Substitutions in a minibinder against a Desulfosarcina coiled coil domain-containing protein

The most distinctive residue of the site was a glycine in the middle of a helix. Having no side chain, it left a shallow, open patch among leucines and a phenylalanine, with an aspartate farther along the helix in each direction. The target was a coiled coil domain-containing protein from Desulfosarcina, and the binder was a helical minibinder of 94 residues.

Target sequence: MSKRDLFVENLKRKLDGWNAELDRLEAKADAIDAQSRERYRTTVQEVKEQVQQLENKYLVLKNSTADAWQDLKSGFELAWQDFEAGAKAALKKVTGNKY

Starting binder sequence: ESPRELMDRLYERLGVSEETRRRFGPPPRYVPSEETLREALELARRLARNPPPDPDHAAFVLDTLLPVLESAERRPGDRPLLRALQRELRRILE

Structure prediction before any mutation:
Amino acid sequence: MSKRDLFVENLKRKLDGWNAELDRLEAKADAIDAQSRERYRTTVQEVKEQVQQLENKYLVLKNSTADAWQDLKSGFELAWQDFEAGAKAALKKVTGNKY
Amino acid sequence: ESPRELMDRLYERLGVSEETRRRFGPPPRYVPSEETLREALELARRLARNPPPDPDHAAFVLDTLLPVLESAERRPGDRPLLRALQRELRRILE
Repeated sequence: MSKRDLFVENLKRKLDGWNAELDRLEAKADAIDAQSRERYRTTVQEVKEQVQQLENKYLVLKNSTADAWQDLKSGFELAWQDFEAGAKAALKKVTGNKY
Repeated sequence: ESPRELMDRLYERLGVSEETRRRFGPPPRYVPSEETLREALELARRLARNPPPDPDHAAFVLDTLLPVLESAERRPGDRPLLRALQRELRRILE
């Protein structure tokens, strides 16, 4: 398996992990205090939308030509760093959990 | 010229429509590390030497650079790297 294939498989695993965690958090929304519940749902939904945007980029990266690969990989890594920092901070605020 | 104005000119030059930009959407805004700024600078240098002819590739890579530019504007100590990043991106317009 090539280094490129391994990189792409690792990204898919990370995206699937985030989707599973966000689904778990969404299922817990009814247990959140009524006064905080709307904020909680909104935050979880916003992170889910960001994961969807990363999945769209992932598909472009996965299917890219060899000539485009380096630039798209670099761009994806920048997008991932920005997403991960933002999503962890946002979810910590509404769940009180570390991410 | 603001980072947003620079990026709008780049999107236009490289043929990126607003619908294409919305498909990839901006990521969340957090202050990037110095390492992230250097990675963005390297990407900008490659784009300046070989601008992407494909609008989808252009949208992808420009969308990843916009939040770096906007976030780093809030840290005066990163200004030399930000100026270098903007300088490289402006070369695409030349």

Nothing was measured at the bench; the structures and all effects on binding were computed.

In the starting complex, binder Phe60 and Thr64, both on helix 4, lay against that glycine, target Gly75. Binder helix 3 ran alongside target Gln70 to Gln81, helix 2 met target Asn56, Lys57 and Val60, and the loop between these binder helices reached target Asp82. Each trial made substitutions in the best binder so far, called the template, and was compared with it.

1. Tyr30Phe removed the hydroxyl from a binder loop residue that rested on target Ala85 and made a backbone hydrogen bond to target Asp82. Predicted affinity was essentially unchanged, and the template was kept. The phenylalanine lay against target Gln50, Gly86 and Ala87 instead, which suggested that the loop could settle in more than one way and that the hydroxyl contributed little.

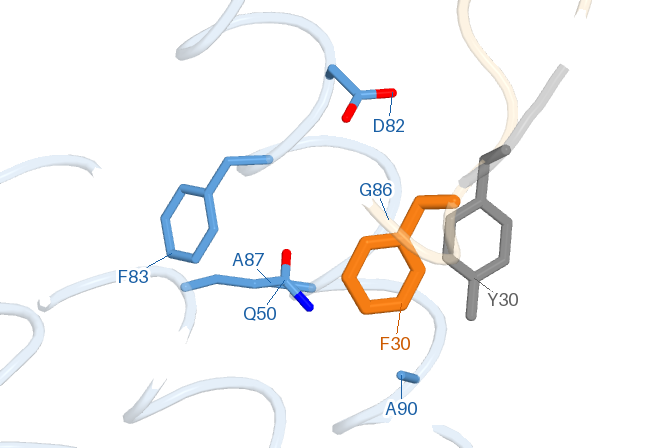
Tyr30Phe near target Gln50, Asp82, Gly86 and Ala87, with the old binder laid onto the new pose, the old side chain gray, the new one orange and target residues blue. Each close-up shows one of several predicted models, with close polar atoms joined by dashes; the text follows the consensus of the predictions, so the two can differ.

2. Arg46Glu/Leu47Phe altered neighbours on binder helix 3. Arg46 had formed a salt bridge with target Asp71, hydrogen-bonded to Ser74 and leaned on Gln70, while Leu47 only grazed Asp71. Predicted affinity decreased, and the variant could not be placed reliably on the target. A glutamate facing an aspartate would plausibly turn attraction into repulsion, although the bulkier residue at 47 may have shared the blame.

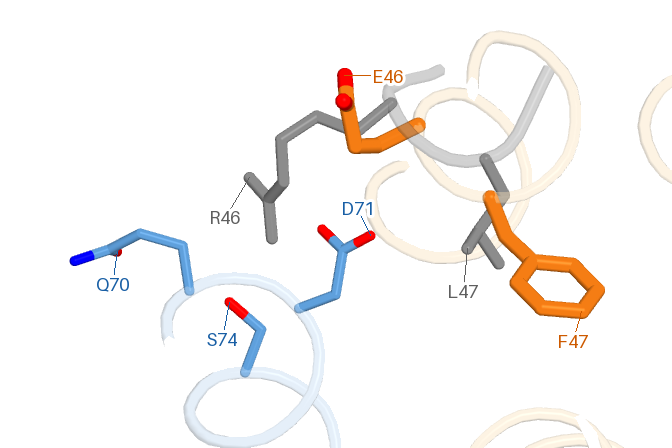
Arg46Glu/Leu47Phe beside target Gln70, Asp71 and Ser74.

3. Leu43Ala/Thr64Asp shortened a leucine that covered target Asp71 and Ser74, and put a charge in place of the threonine over target Gly75. The variant scored far below the template. Its binding geometry was uncertain, but lost packing and a carboxylate pressed against an uncharged surface were both likely costs. This trial alone could not separate them.

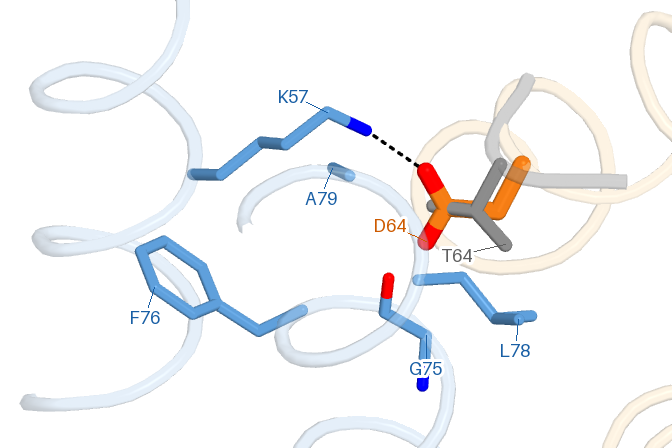
Thr64Asp with target Lys57, Gly75, Phe76, Leu78 and Ala79.

4. Thr64Asp was then made alone, again replacing the threonine that touched target Gly75. Predicted affinity was lower than the template's, and no dependable complex emerged. An aspartate here would probably have to shed water without adequate compensation. Since the loss was smaller than in trial 3, Leu43Ala appeared to have added damage of its own, at least alongside the aspartate.

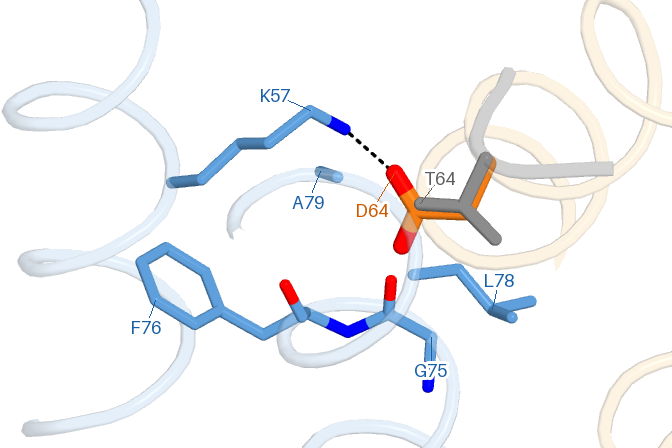
Thr64Asp shown against target Gly75, Phe76, Leu78 and Ala79.

5. Gly25Arg/Phe60Arg introduced arginines in the binder's loop and helix 4. Gly25 had only brushed target Gln53, whereas Phe60 sat between the target helices, touching Lys57, Val60, Leu72, Gly75 and Phe76. The pair was predicted to impair binding severely, and the docking became uncertain. A positive charge seemed ill suited to a mostly hydrophobic hollow edged by a lysine, though losing the loop glycine could also have mattered.

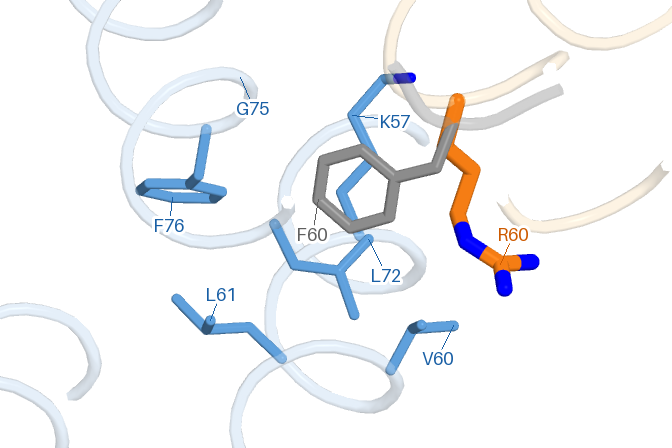
Phe60Arg among target Lys57, Val60, Leu72, Gly75 and Phe76.

6. Pro67Gln replaced a proline in binder helix 4 that made only glancing contact with target Asp82. The substitution was expected to hurt binding. There was no trustworthy arrangement to inspect, and so marginal a contact did not explain the loss. Possibly the proline shaped the helix in a way that positioned binder residues 60 and 64.

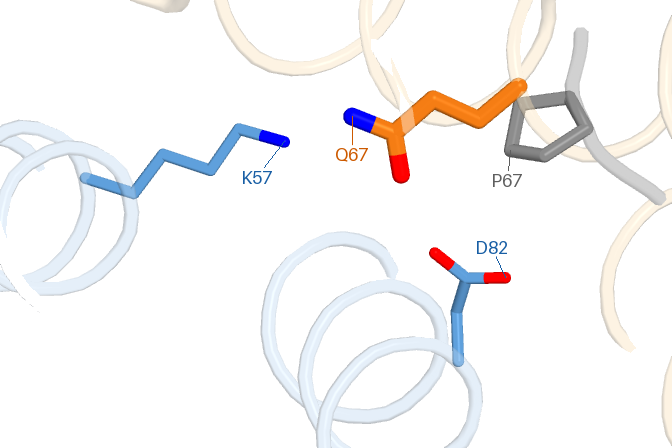
Pro67Gln with target Lys57 and Asp82.

7. Gln86Ala trimmed a residue on binder helix 5 that had no persistent contact with the target. The variant scored about level with the template and was not carried forward. The alanine likewise stayed out of the interface, consistent with a position that had little bearing on recognition.

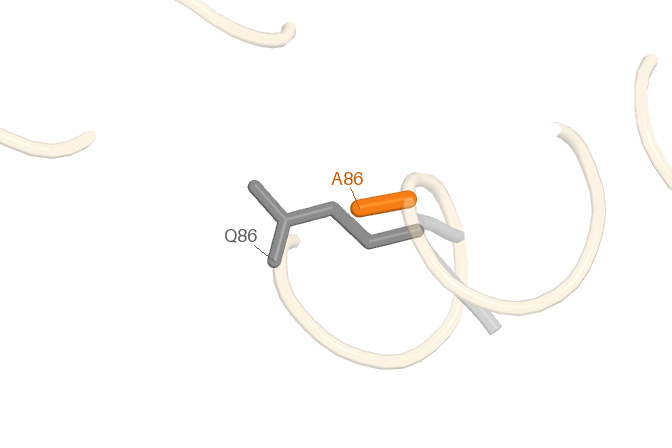
Gln86Ala, with no target residue near enough to be drawn.

8. Tyr30Arg returned to the loop tyrosine, which touched target Ala85 and bonded through its backbone to target Asp82. Predicted affinity stayed about the same, so the tyrosine remained. The arginine still lay against Ala85, but the hydrogen bond was gone and no salt bridge to Asp82 appeared. As in trial 1, the position seemed tolerant, and a nearby opposite charge was not enough to produce an ion pair.

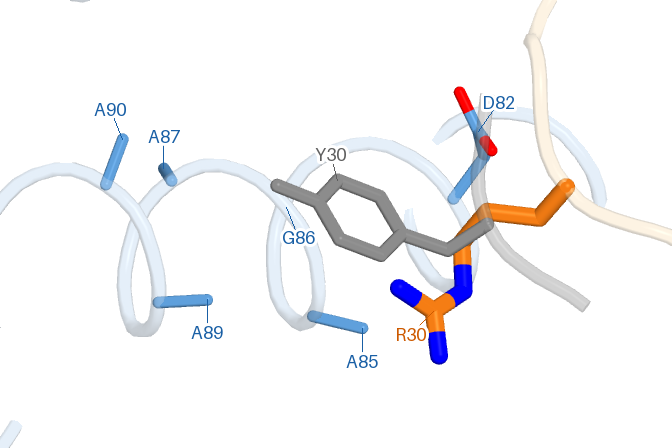
Tyr30Arg near target Asp82, Ala85, Gly86 and Ala87.

9. Phe60Tyr/Val61Ser added a hydroxyl to the ring lodged between the target helices and replaced a valine that rested on target Asp71. There was no appreciable change in predicted affinity, and the template stood. Tyr60 kept the phenylalanine's contacts and added a hydrogen bond to the backbone of target Leu72, which Ser61 scarcely reached. The hollow apparently accepted either ring. Both substitutions may have been neutral, or the new bond may have offset the valine's lost packing.

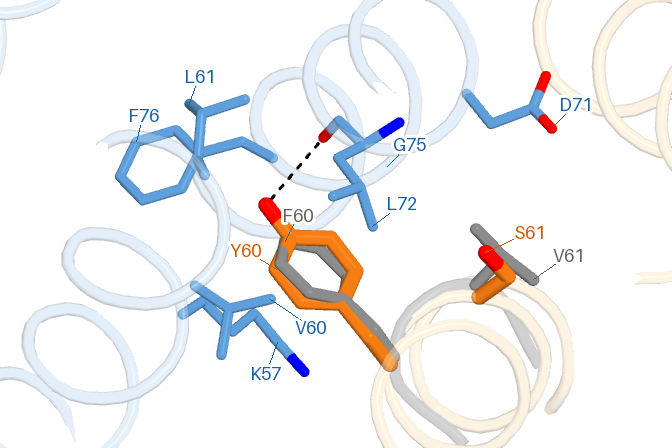
Phe60Tyr/Val61Ser with target Lys57, Val60, Asp71, Leu72, Gly75 and Phe76.

10. His57Ser/Phe60Asp exchanged two rings on binder helix 4 for small polar side chains. His57 had lain against target Leu72, next to the hollow filled by Phe60. The variant scored below the template, with no well-defined bound position. Read with trials 5 and 9, this suggested that position 60 needed an uncharged ring, although none of these trials changed it alone.

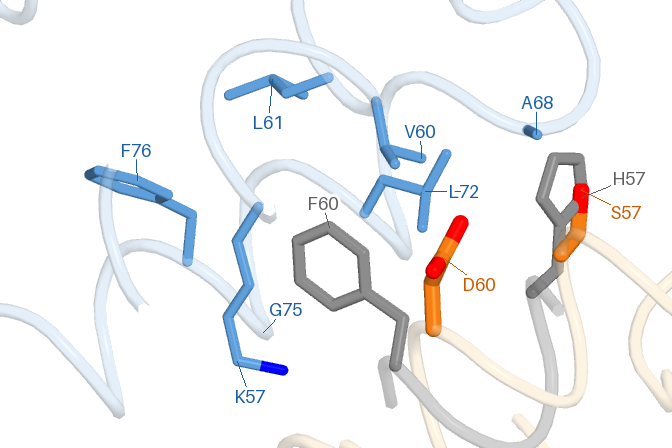
His57Ser/Phe60Asp with target Lys57, Val60, Leu72, Gly75 and Phe76.

11. Arg46Leu/Pro67Arg replaced the arginine that engaged target Gln70, Asp71 and Ser74, along with the proline at the fringe of target Asp82. Predicted affinity decreased sharply, and the new contacts could not be assigned. Leucine could supply neither the salt bridge nor the hydrogen bond, and replacing the proline had already been unfavorable in trial 6, so both substitutions may have contributed.

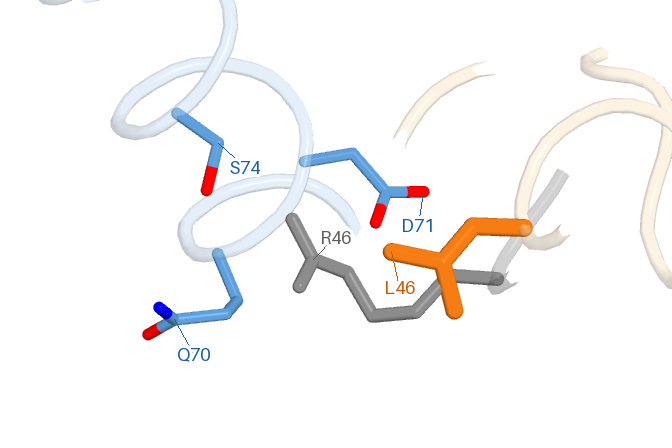
Arg46Leu beside target Gln70, Asp71 and Ser74.

12. Arg46Met changed only the arginine paired with target Asp71, to a long but neutral side chain. This was predicted to impair binding, and the binder's placement was left in doubt. Methionine could mimic the aliphatic stem of arginine but not its charged tip. The likeliest reading, which also fitted the glutamate and leucine variants, was that the polar interactions of that tip mattered.

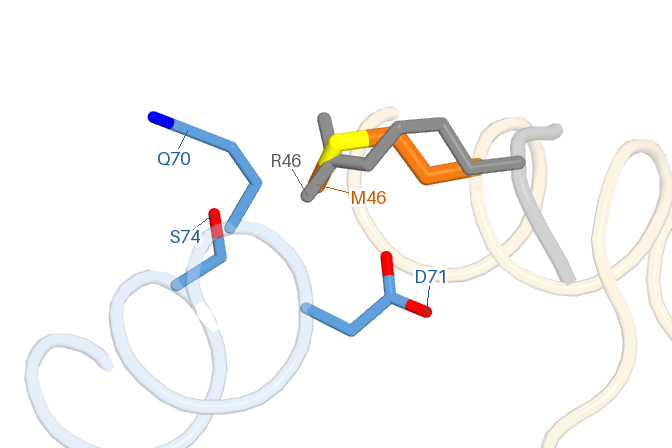
Arg46Met facing target Gln70, Asp71 and Ser74.

13. Thr64Tyr put a large aromatic residue where threonine had touched target Gly75. Predicted affinity increased greatly, and the variant became the template. Tyr64 spread across target Ser74, Gly75 and Leu78. The glycine probably left room for a flat ring to lie close to the helix and bury surface that neither threonine nor aspartate could cover. The wider interface shifted too: binder Arg22 gained a backbone hydrogen bond to target Gln53, and binder Pro28 and Tyr30 met target Ala79 and Leu78, respectively. Binder Thr36 lost its hydrogen bond to target Gln81, while binder Arg46 let go of target Gln70 and Ser74 but kept its salt bridge.

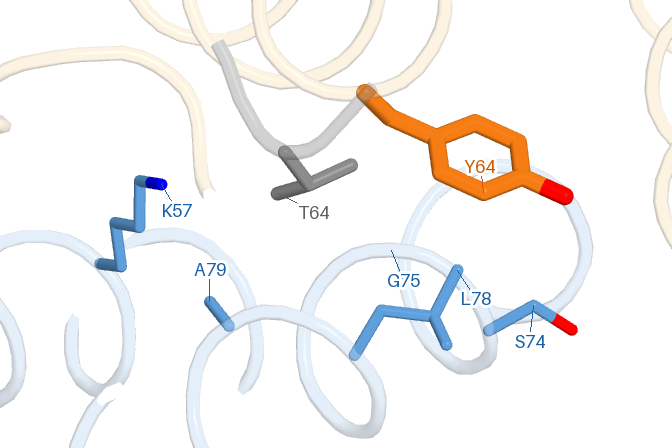
Thr64Tyr with target Ser74, Gly75, Leu78 and Ala79.

14. Phe24Leu/Tyr30Leu was made in the Tyr64 template, where Phe24 lay against target Asn56, Lys57 and Val60, and Tyr30 against target Leu78. Predicted affinity was higher, and both substitutions were carried forward. Leu24 stayed on Asn56 and Lys57 and added a backbone hydrogen bond to Lys57; it left Val60, which binder Asp56 now touched. Leu30 contacted target Leu78, Gln81 and Asp82. The smaller side chains may have let helix 2 and the loop settle more snugly, but neither could be credited separately.

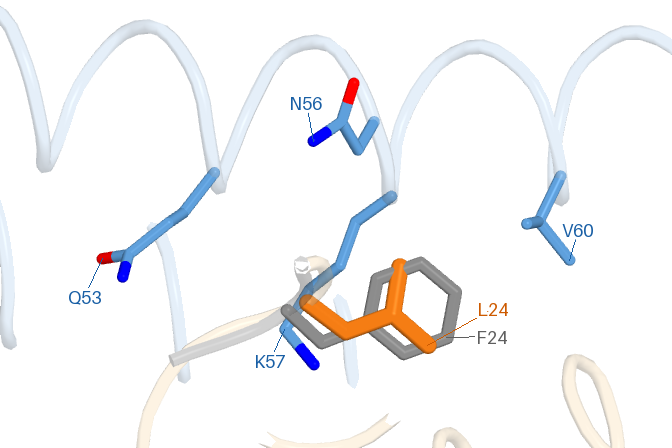
Phe24Leu with target Gln53, Asn56, Lys57 and Val60.

15. Pro28Arg/Glu39Phe replaced a loop proline nestled against target Leu78, Ala79 and Asp82, and a helix 3 glutamate that just skimmed target Ser74. Predicted affinity was much lower, and no convincing complex was obtained. Losing the compact, rigid proline may have disordered a loop that fitted the target closely, though the phenylalanine could also have crowded the interface.

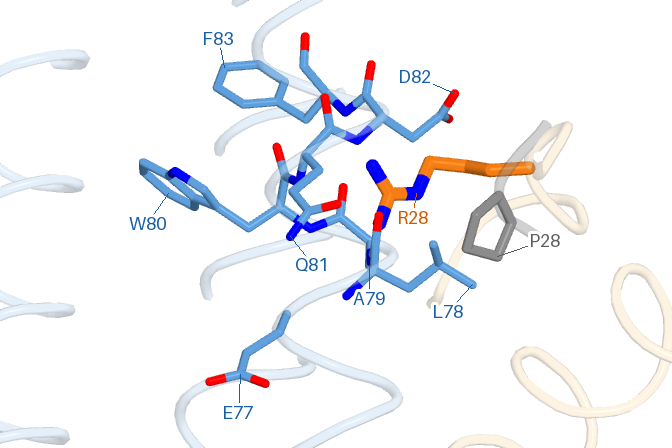
Pro28Arg, with the variant laid onto the earlier design's pose, near target Leu78, Ala79, Gln81 and Asp82.

16. Arg23Gly removed the side chain from a helix 2 residue that leaned on target Asn56 and also bonded to it through the backbone. The variant scored far below the template. Gly23 kept the hydrogen bond but lost the packing, and neighbouring binder Arg22 lost its backbone bond to target Gln53. Glycine is a poor helix former, so it probably loosened this segment as well as removing contact surface.

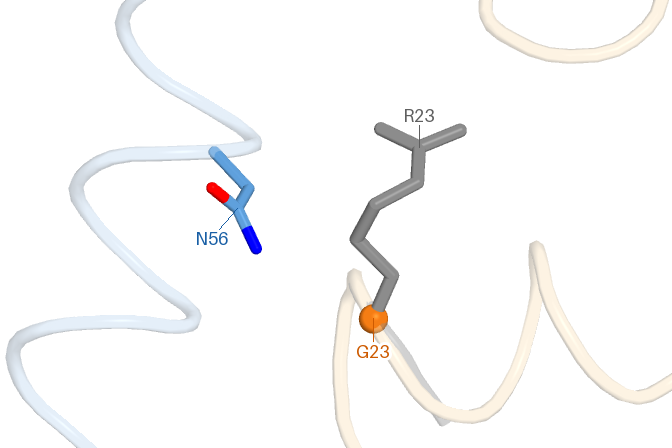
Arg23Gly beside target Asn56.

The best design was the template from trial 14, which carried Phe24Leu/Tyr30Leu/Thr64Tyr. Its predicted affinity was far higher than that of the starting binder, and its interface was modelled with confidence.

Final binder sequence: ESPRELMDRLYERLGVSEETRRRLGPPPRLVPSEETLREALELARRLARNPPPDPDHAAFVLDYLLPVLESAERRPGDRPLLRALQRELRRILE

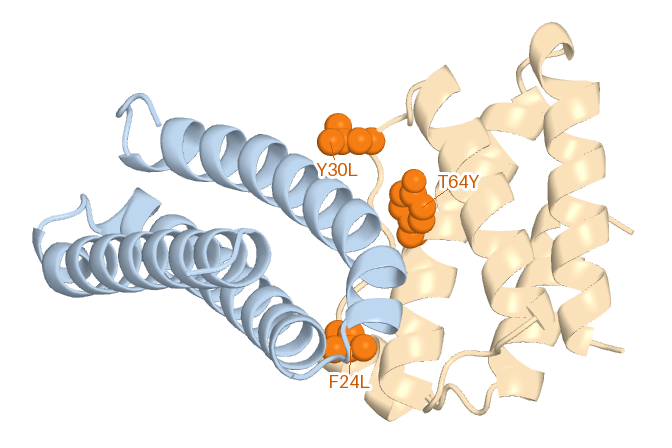
The whole final complex, with the target pale blue, the binder pale orange and the Phe24Leu/Tyr30Leu/Thr64Tyr side chains as orange spheres.

The predictions favored an aromatic centre on binder helix 4. The clearest gain came from tyrosine at 64, covering target Gly75 and its neighbours. At 60, phenylalanine or tyrosine filled the hollow lined by target Lys57, Val60, Leu72 and Phe76. Every variant with a charge at either position scored below its template.

Around that centre, the predictions favored arginine at binder position 46 to pair with target Asp71, and probably leucine at 43 beside it. They also favored arginine over glycine at 23, against target Asn56, and leucines at 24 and 30, which were tested only together. The final model had further salt bridges from binder Arg29 to target Asp82 and from binder Asp63 to target Lys57, but neither was probed. The changes to avoid, on these predictions, were charging the aromatic centre, neutralizing or reversing the charge at 46, putting glycine at 23, and replacing binder Pro67 or, less certainly, Pro28.